Biochemist: The target is a DUF6086 family protein from Streptomyces. The site mixes acidic side chains with exposed backbone and a hydrophobic patch, so how does a binder cover the patch while satisfying the polar groups around it? We start from an 89-residue minibinder.

Target: MSYIFEVEGDWVWTPANRPGRLYVGMADAAAAVLGLPTGLETDSGDTYEIDVPAFGAFVGGMLTLRASSGHLYLNMMLDGILPLSVAILYRAGGSLSPATPDERDLLVRIRAMDLPMTGA

Starting binder: SKLEKYKKQLISVIRMMKKLADAKLFSRLSKTEAITKKADPYMLKLAIKRSIQLLEKNRKMVGGKYDSFMKQLKDIQDDADKEFPGLPS

Folding the sequences together gives this model.
């Protein structure tokens, strides 16, 4: 009834079933748009290993797209996944290296959010 | 308390599994054990679930002990589900 997102057995995020399933579905869709893998691998359907370099590249791709896009609906949908993705990445021990002032400013705003990583 | 009883039971099974584990499984079981020690009822139910998954993935490694470990884990799971109903699991 809950998902586990982990790095080598360390639990990074343990959402309830619906948030976990929705996140994976949204991540897969966003990754397809970017032409990147998500970096999320599963052998059980509800426990995912985070490949931190690959997931970092995926989240970085979303950051770049959101920072440069003027498209209302694309931005609205990215706003639904990107902050949580950044929180997961940093909890997993990864980080982002913003390439532009706009990316840096966006990342600062996202990092200022207080997002809990348990039971949500 | 029943929570502390079930945590002790799970930790006992985890430790027995660790005696048969390779380095990778040993590490994951050790982290599950650490989570269990500090668990509330929600995290306990999740740790039991993860222990079952780890056992299933590593059936060959545990060999003839598989059925015994699985029964013990499933019994703890049933007890925890009965004691703490209505929690996400």
């Amino acid at each position: 009834m809950s998902y586990i997102f982990e790095v080598e057995g360390d639990w990074v995020w343990t959402p309830a079933n619906r948030p976990g399933r929705l996140y994976v579905g949204m991540a897969d869709a966003a990754a397809a748009v970017l032409g990147l893998p998500t970096g999320l691998e599963t052998d059980s359907g509800d426990t995912y290993e985070i490949d931190v370099p690959a997931f970092g590249a995926f989240v970085g791709g979303m950051l770049t797209l959101r920072a440069s896009s003027g498209h209302l609906y694309l931005n609205m949908m990215l706003d639904g996944i990107l902050p949580l993705s950044v929180a997961i990445l940093y909890r997993a021990g990864g980080s982002l290296s913003p390439a532009t002032p706009d990316e840096r400013d966006l990342l600062v705003r996202i990092r200022a959010m207080d997002l809990p990583m348990t039971g949500a | 308390s029943k929570l502390e009883k079930y945590k002790k039971q799970l930790i006992s099974v985890i430790r027995m599994m660790k005696k048969l584990a390779d380095a990778k499984l040993f590490s994951r079981l050790s982290k599950t054990e650490a989570i269990t020690k500090k668990a509330d009822p929600y995290m306990l139910k999740l740790a039991i679930k993860r222990s079952i998954q780890l056992l299933e993935k590593n059936r060959k490694m545990v060999g003839g002990k598989y059925d015994s470990f699985m029964k013990q884990l499933k019994d703890i799971q049933d007890d925890a589900d009965k004691e703490f109903p209505g929690l996400p699991s």

Structural biologist: Its helices 2 and 3 surround target W11, with lysines and arginines reaching toward the carboxylates. Every structure and every effect on binding here is a computational prediction, not a measurement. Mutations are always in the binder, and each mutant is compared with the template, the best design so far.

Biochemist: Is predicted binding diminished by R28Y?

Structural biologist: No, it is enhanced, and this becomes the template. On helix 2, arginine lies against target E8 and forms a salt bridge with target E49. Tyrosine hydrogen-bonds to that glutamate and covers target G9 as well as E8, probably fitting this loop better.

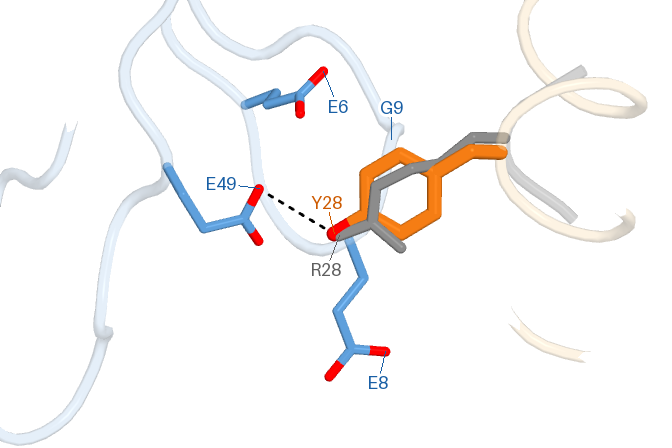
R28Y near target E8, G9 and E49, with the old side chain gray, the new one orange and target residues blue. These views use one predicted model apiece and draw its polar contacts as dashes; the text counts only contacts that most of the models share.

Biochemist: Is L46I+A47E a poorer binder in the model?

Structural biologist: Yes, far poorer, with no reliable docking. On helix 3, L46 contacts target S2, I4, W11 and T14, while A47 grazes W11. A carboxylate beside that ring may be costly, but the mutations cannot be separated.

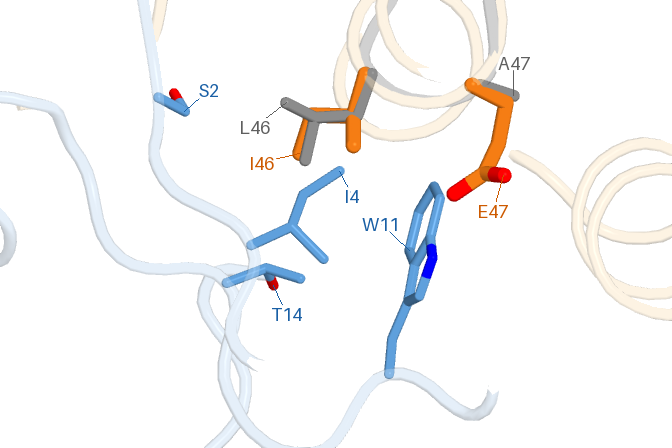
L46I+A47E overlaid on the template's pose, with target S2, I4, W11 and T14.

Biochemist: Should K31Y+R50Y make it stickier?

Structural biologist: No, far less sticky by prediction, and no convincing complex forms. K31 on helix 2 pairs with target D10, and R50 on helix 3 with target E6. Neutral tyrosines can replace neither salt bridge.

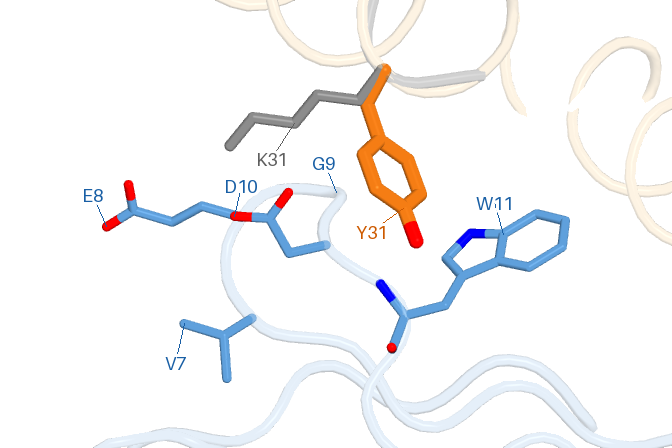
K31Y overlaid on the template's pose, with target E8, G9, D10 and W11.

Biochemist: Does I35L+K57I improve computed binding?

Structural biologist: No, it worsens it. Leucine on helix 2 still meets target W11, but I57 on helix 3 merely brushes target D43, where lysine makes a salt bridge. That loss is a plausible cause, though not isolated.

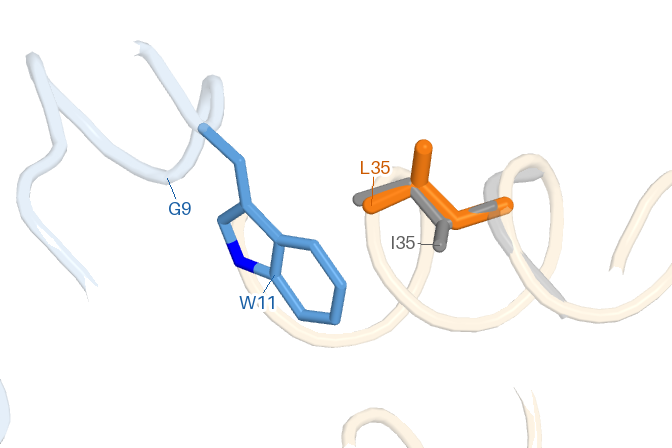
I35L beside target G9 and W11.

Biochemist: How does T32I+S89D compare in predicted affinity?

Structural biologist: It outperforms the template and replaces it. Position 32 on helix 2 has no stable target contact either way. At the C-terminus, serine only skims the target, whereas aspartate forms a salt bridge with target R18. That may help, although T32I could contribute too. Meanwhile, Y28 loses its hydrogen bond to target E49.

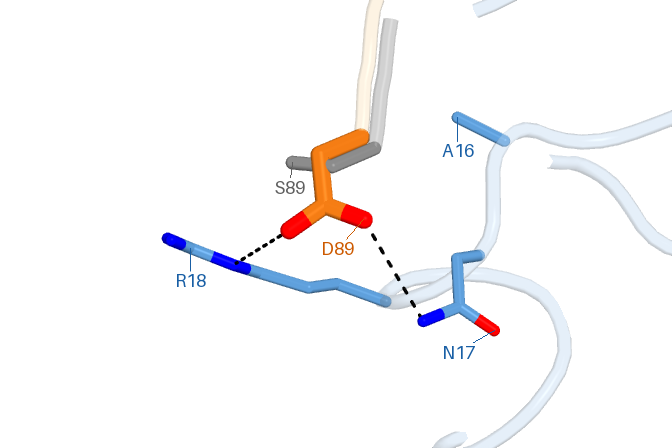
S89D near target A16, N17 and R18.

Biochemist: Would L46V+P85S be expected to bind less well?

Structural biologist: No, better, so both mutations carry forward. Valine keeps target I4 and W11 but gives up S2 and T14, and loop position 85 has no persistent target contact before or after. Binder Y42 loses its hydrogen bond to target S2, and D89 its bridge to target R18. These contacts do not explain the gain.

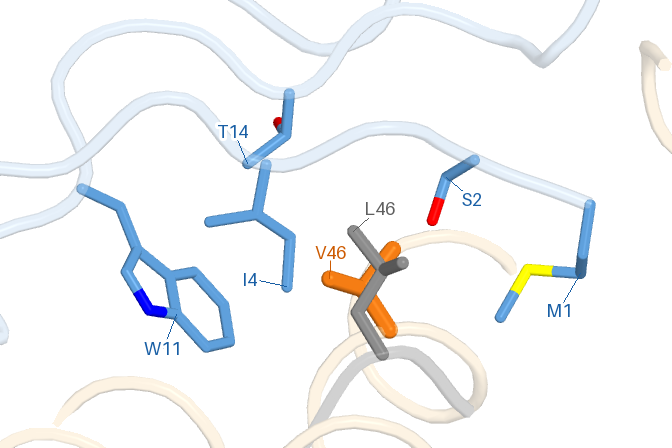
L46V with target S2, I4, W11 and T14.

Biochemist: Does A47W diminish modelled binding?

Structural biologist: Yes, greatly, leaving no dependable binding mode. Alanine just reaches target W11, and there is probably no room for a bulky indole in its place.

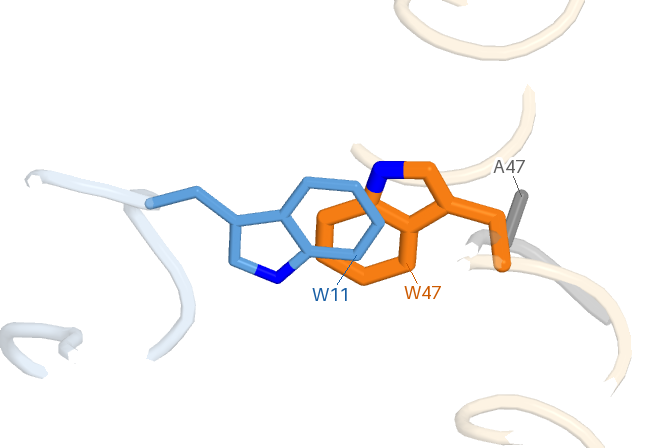
A47W overlaid on the template's pose, beside target W11.

Biochemist: Is K31I+Y42L predicted to be a poorer binder?

Structural biologist: Yes, much poorer, and its placement is uncertain. K31 bonds to target D10 and the E8 backbone. Y42, on helix 3, hydrogen-bonds to the backbone of target T14, P15 and A16 and rests on G119. Aliphatic side chains cannot supply those polar bonds, and either change could be responsible.

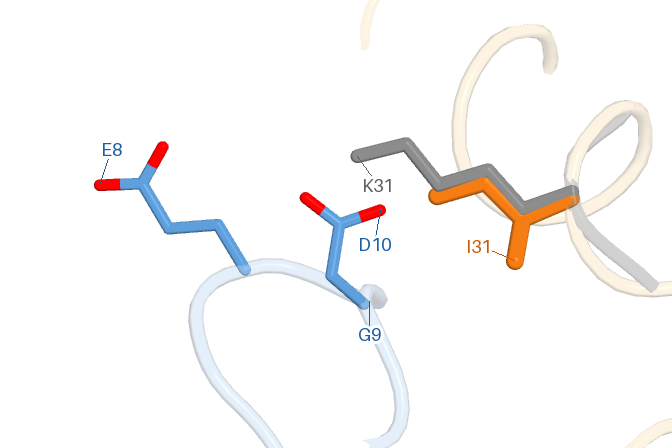
K31I overlaid on the template's pose, with target E8, G9 and D10.

Biochemist: Does K49R come out stickier?

Structural biologist: No, less sticky in the model. On helix 3, lysine lies against target M1, hydrogen-bonds to the S2 backbone and pairs with target D46. Arginine keeps both polar links and adds one to S2, but loses the M1 packing, while binder D89 releases target N17. Shape seems to matter alongside charge.

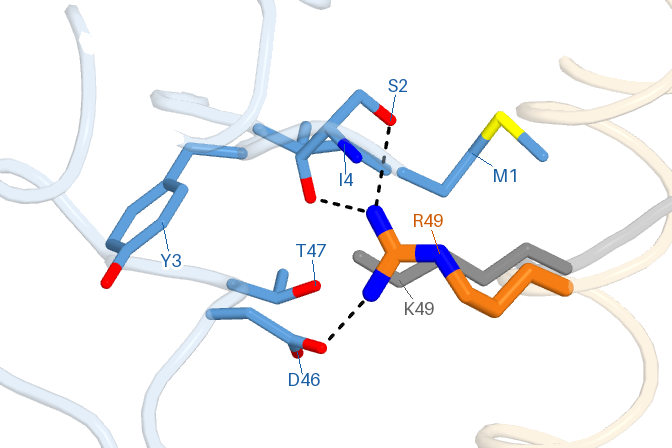
K49R with target M1, S2 and D46.

Biochemist: Does Y28F+Y42F raise predicted binding?

Structural biologist: No, it stays about the same, and the template stands. F28 still covers target E8 and G9. F42 loses tyrosine's hydrogen bonds and only lightly touches the region around target T14 and G119. Apparently both hydroxyls are dispensable when the rings remain.

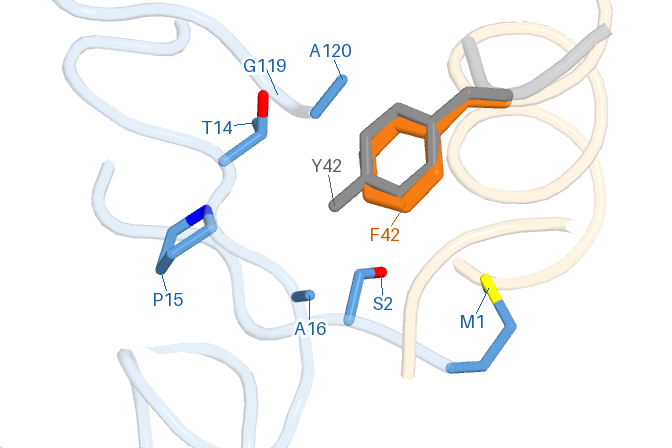
Y42F near target T14, P15, A16 and G119.

Biochemist: Where does K31H stand in computed affinity?

Structural biologist: It falls far short of the template. Histidine contacts target D10 and W11 and hydrogen-bonds to the W11 backbone, but loses the D10 salt bridge, the E8 backbone bond and the G9 contact. This single mutation suggests that the loop needs lysine's reach and charge.

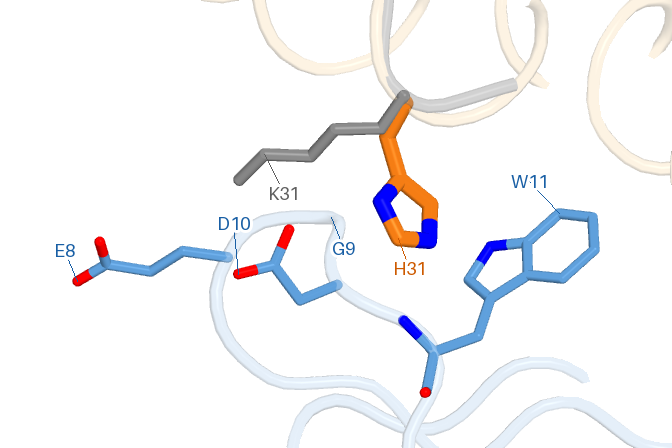
K31H with target E8, G9, D10 and W11.

Biochemist: Would Y28R+Y42H bind less well in the model?

Structural biologist: Yes, far less well. Arginine keeps target E8 but drops G9, reversing an earlier favorable mutation. Histidine retains the backbone bond to target T14 but loses P15, A16 and G119. Both changes may contribute.

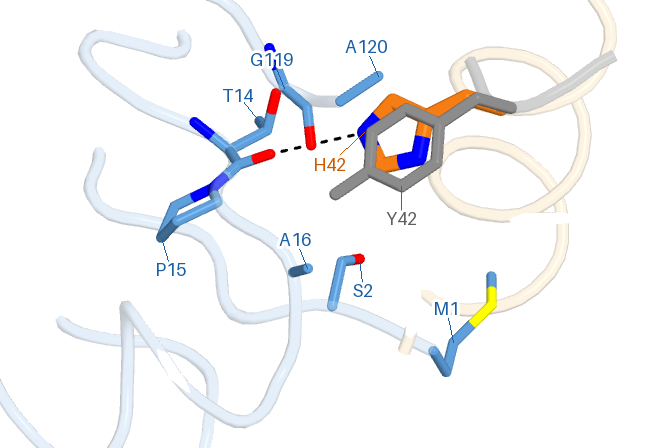
Y42H near target T14, P15, A16 and G119.

Biochemist: Is predicted binding diminished with K49W?

Structural biologist: Yes, sharply. Tryptophan spreads over target M1, S2, I4 and D46, and binder Q53 gains a hydrogen bond to target S44. Evidently that cannot make up for losing lysine's salt bridge and backbone bond.

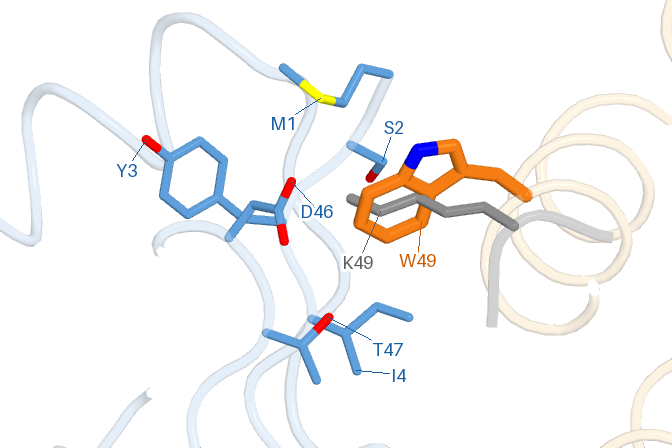
K49W with target M1, S2, I4 and D46.

Biochemist: Is Y42N computed to be a poorer binder?

Structural biologist: Yes, by a wide margin. Asparagine holds no lasting contact with the target, and is probably too short to reach the T14 to A16 backbone as tyrosine does.

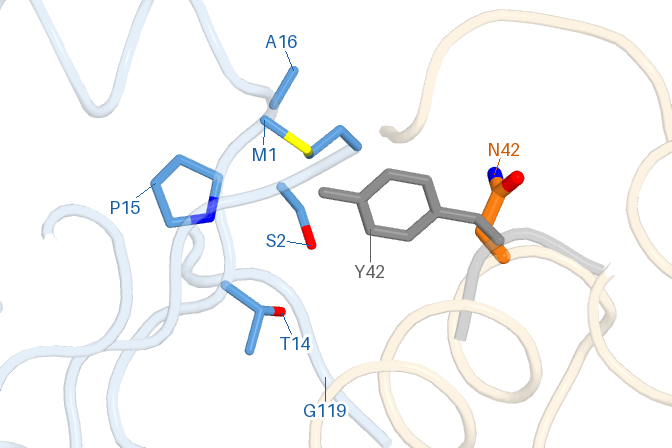
Y42N near target T14, P15, A16 and G119.

Biochemist: Is Y42Q stickier than the template?

Structural biologist: No, it is predicted to be much less sticky. Glutamine only grazes target T14. Since phenylalanine is tolerated in the double mutant, a large ring seems more important here than hydrogen-bonding ability, although phenylalanine's light contacts do not show why.

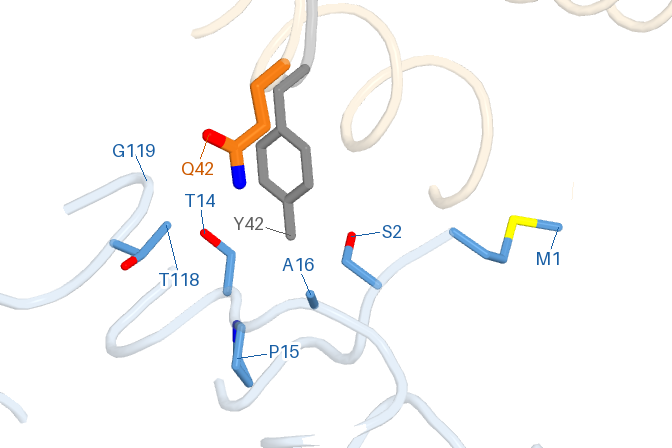
Y42Q near target T14, P15, A16 and G119.

Biochemist: Should I35Q+R50L bind better?

Structural biologist: No, far worse by prediction, with no trustworthy docking. I35 and R50 both flank target W11, and R50 also lies along target I4 and T47 while pairing with E6. The mutant puts an amide against the ring and removes that charge, and either could be damaging.

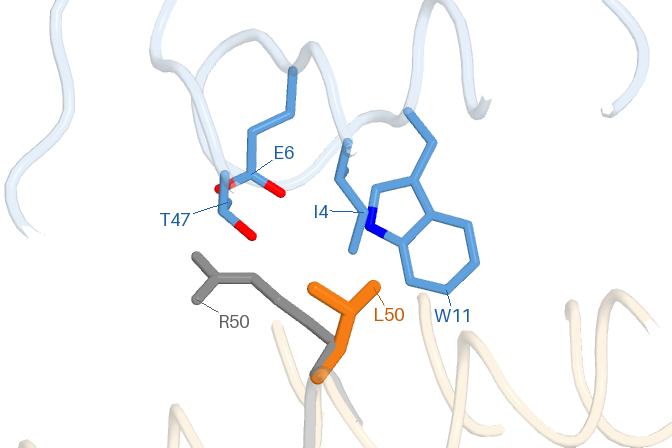
R50L overlaid on the template's pose, with target I4, E6, W11 and T47.

Biochemist: How does K49S+D89L compare in expected affinity?

Structural biologist: It falls far below the template. Serine hardly reaches target M1 and loses lysine's bonds to target S2 and D46. Leucine trades aspartate's hydrogen bonds with the target M1 backbone and N17 for glancing contacts with A16 and N17. Two sets of polar links go together, so their shares are unknown.

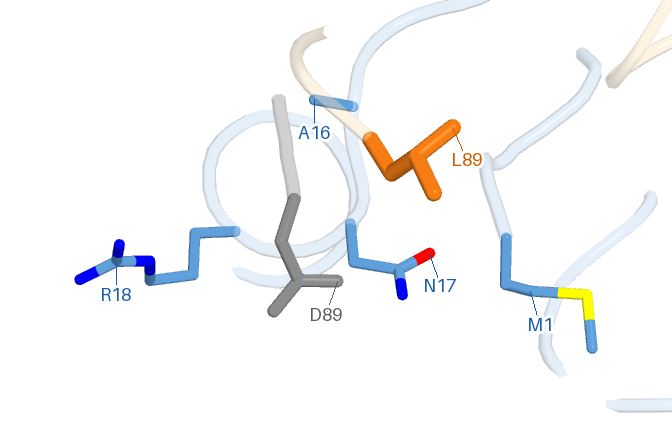
D89L near target M1, A16, N17 and R18.

Biochemist: Would K31G+Q53A be predicted to bind less well?

Structural biologist: Yes, much less well, and the model finds no secure placement. Glycine removes lysine's hold on the target E8 to D10 loop and may loosen helix 2. Alanine, on helix 3, cannot make glutamine's hydrogen bonds to target D46 and T47.

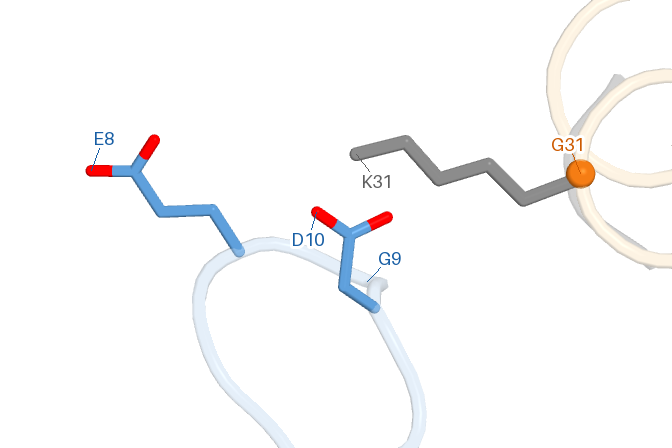
K31G with target E8, G9 and D10.

Biochemist: Does Y28E+K31A diminish computed binding?

Structural biologist: Yes, severely, with no well-defined complex. The ring covering target E8 and G9 becomes a carboxylate, and the partner of target D10 disappears. Repulsion from this acidic loop is a reasonable inference.

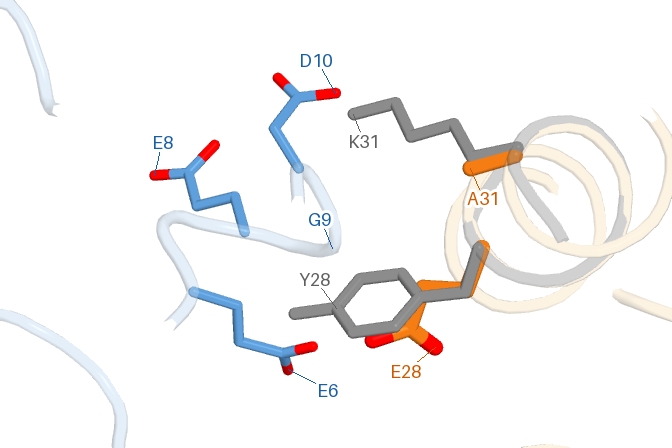
Y28E+K31A overlaid on the template's pose, with target E6, E8, G9 and D10.

Biochemist: Which design is best overall?

Structural biologist: The template carrying R28Y+T32I+L46V+P85S+S89D. It is predicted to bind far better than the starting design, with a confidently modelled interface.

Final binder: SKLEKYKKQLISVIRMMKKLADAKLFSYLSKIEAITKKADPYMLKVAIKRSIQLLEKNRKMVGGKYDSFMKQLKDIQDDADKEFSGLPD

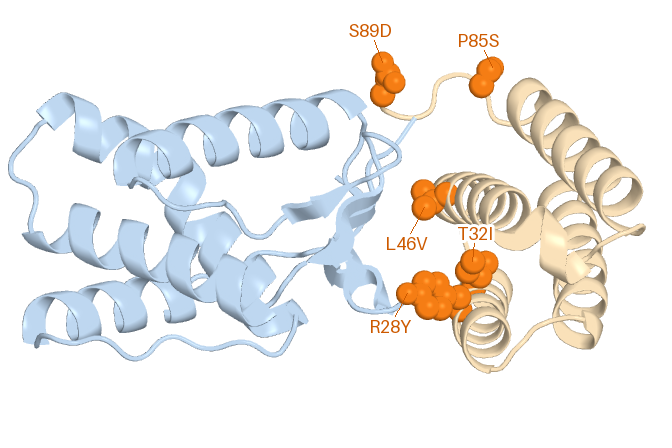
The final complex, with the target pale blue, the binder pale orange and side chains that differ from the start as orange spheres.

Biochemist: So what does this target want from a binder?

Structural biologist: The predictions favor a compact hydrophobic center ringed by well-placed charges. Binder I35, M43 and V46 cover target W11, with little A47 alongside. Lysine is preferred at 31, for target D10 and the E8 backbone, and at 49, for target D46 and the S2 backbone. Binder R50 pairs with target E6, and Q53 bonds to target D46 and T47, though neither is tested alone.

At the edges, the predictions favor tyrosine or phenylalanine at binder positions 28 and 42. The terminal D89 offers hydrogen bonds to target M1 and N17, but its individual value is unproven. They argue against bulk at 47, amides at 42, probably an acid at 28, and trading the salt bridges at 31 and 49 for ring contacts. At 49, even arginine is predicted to fall short of lysine.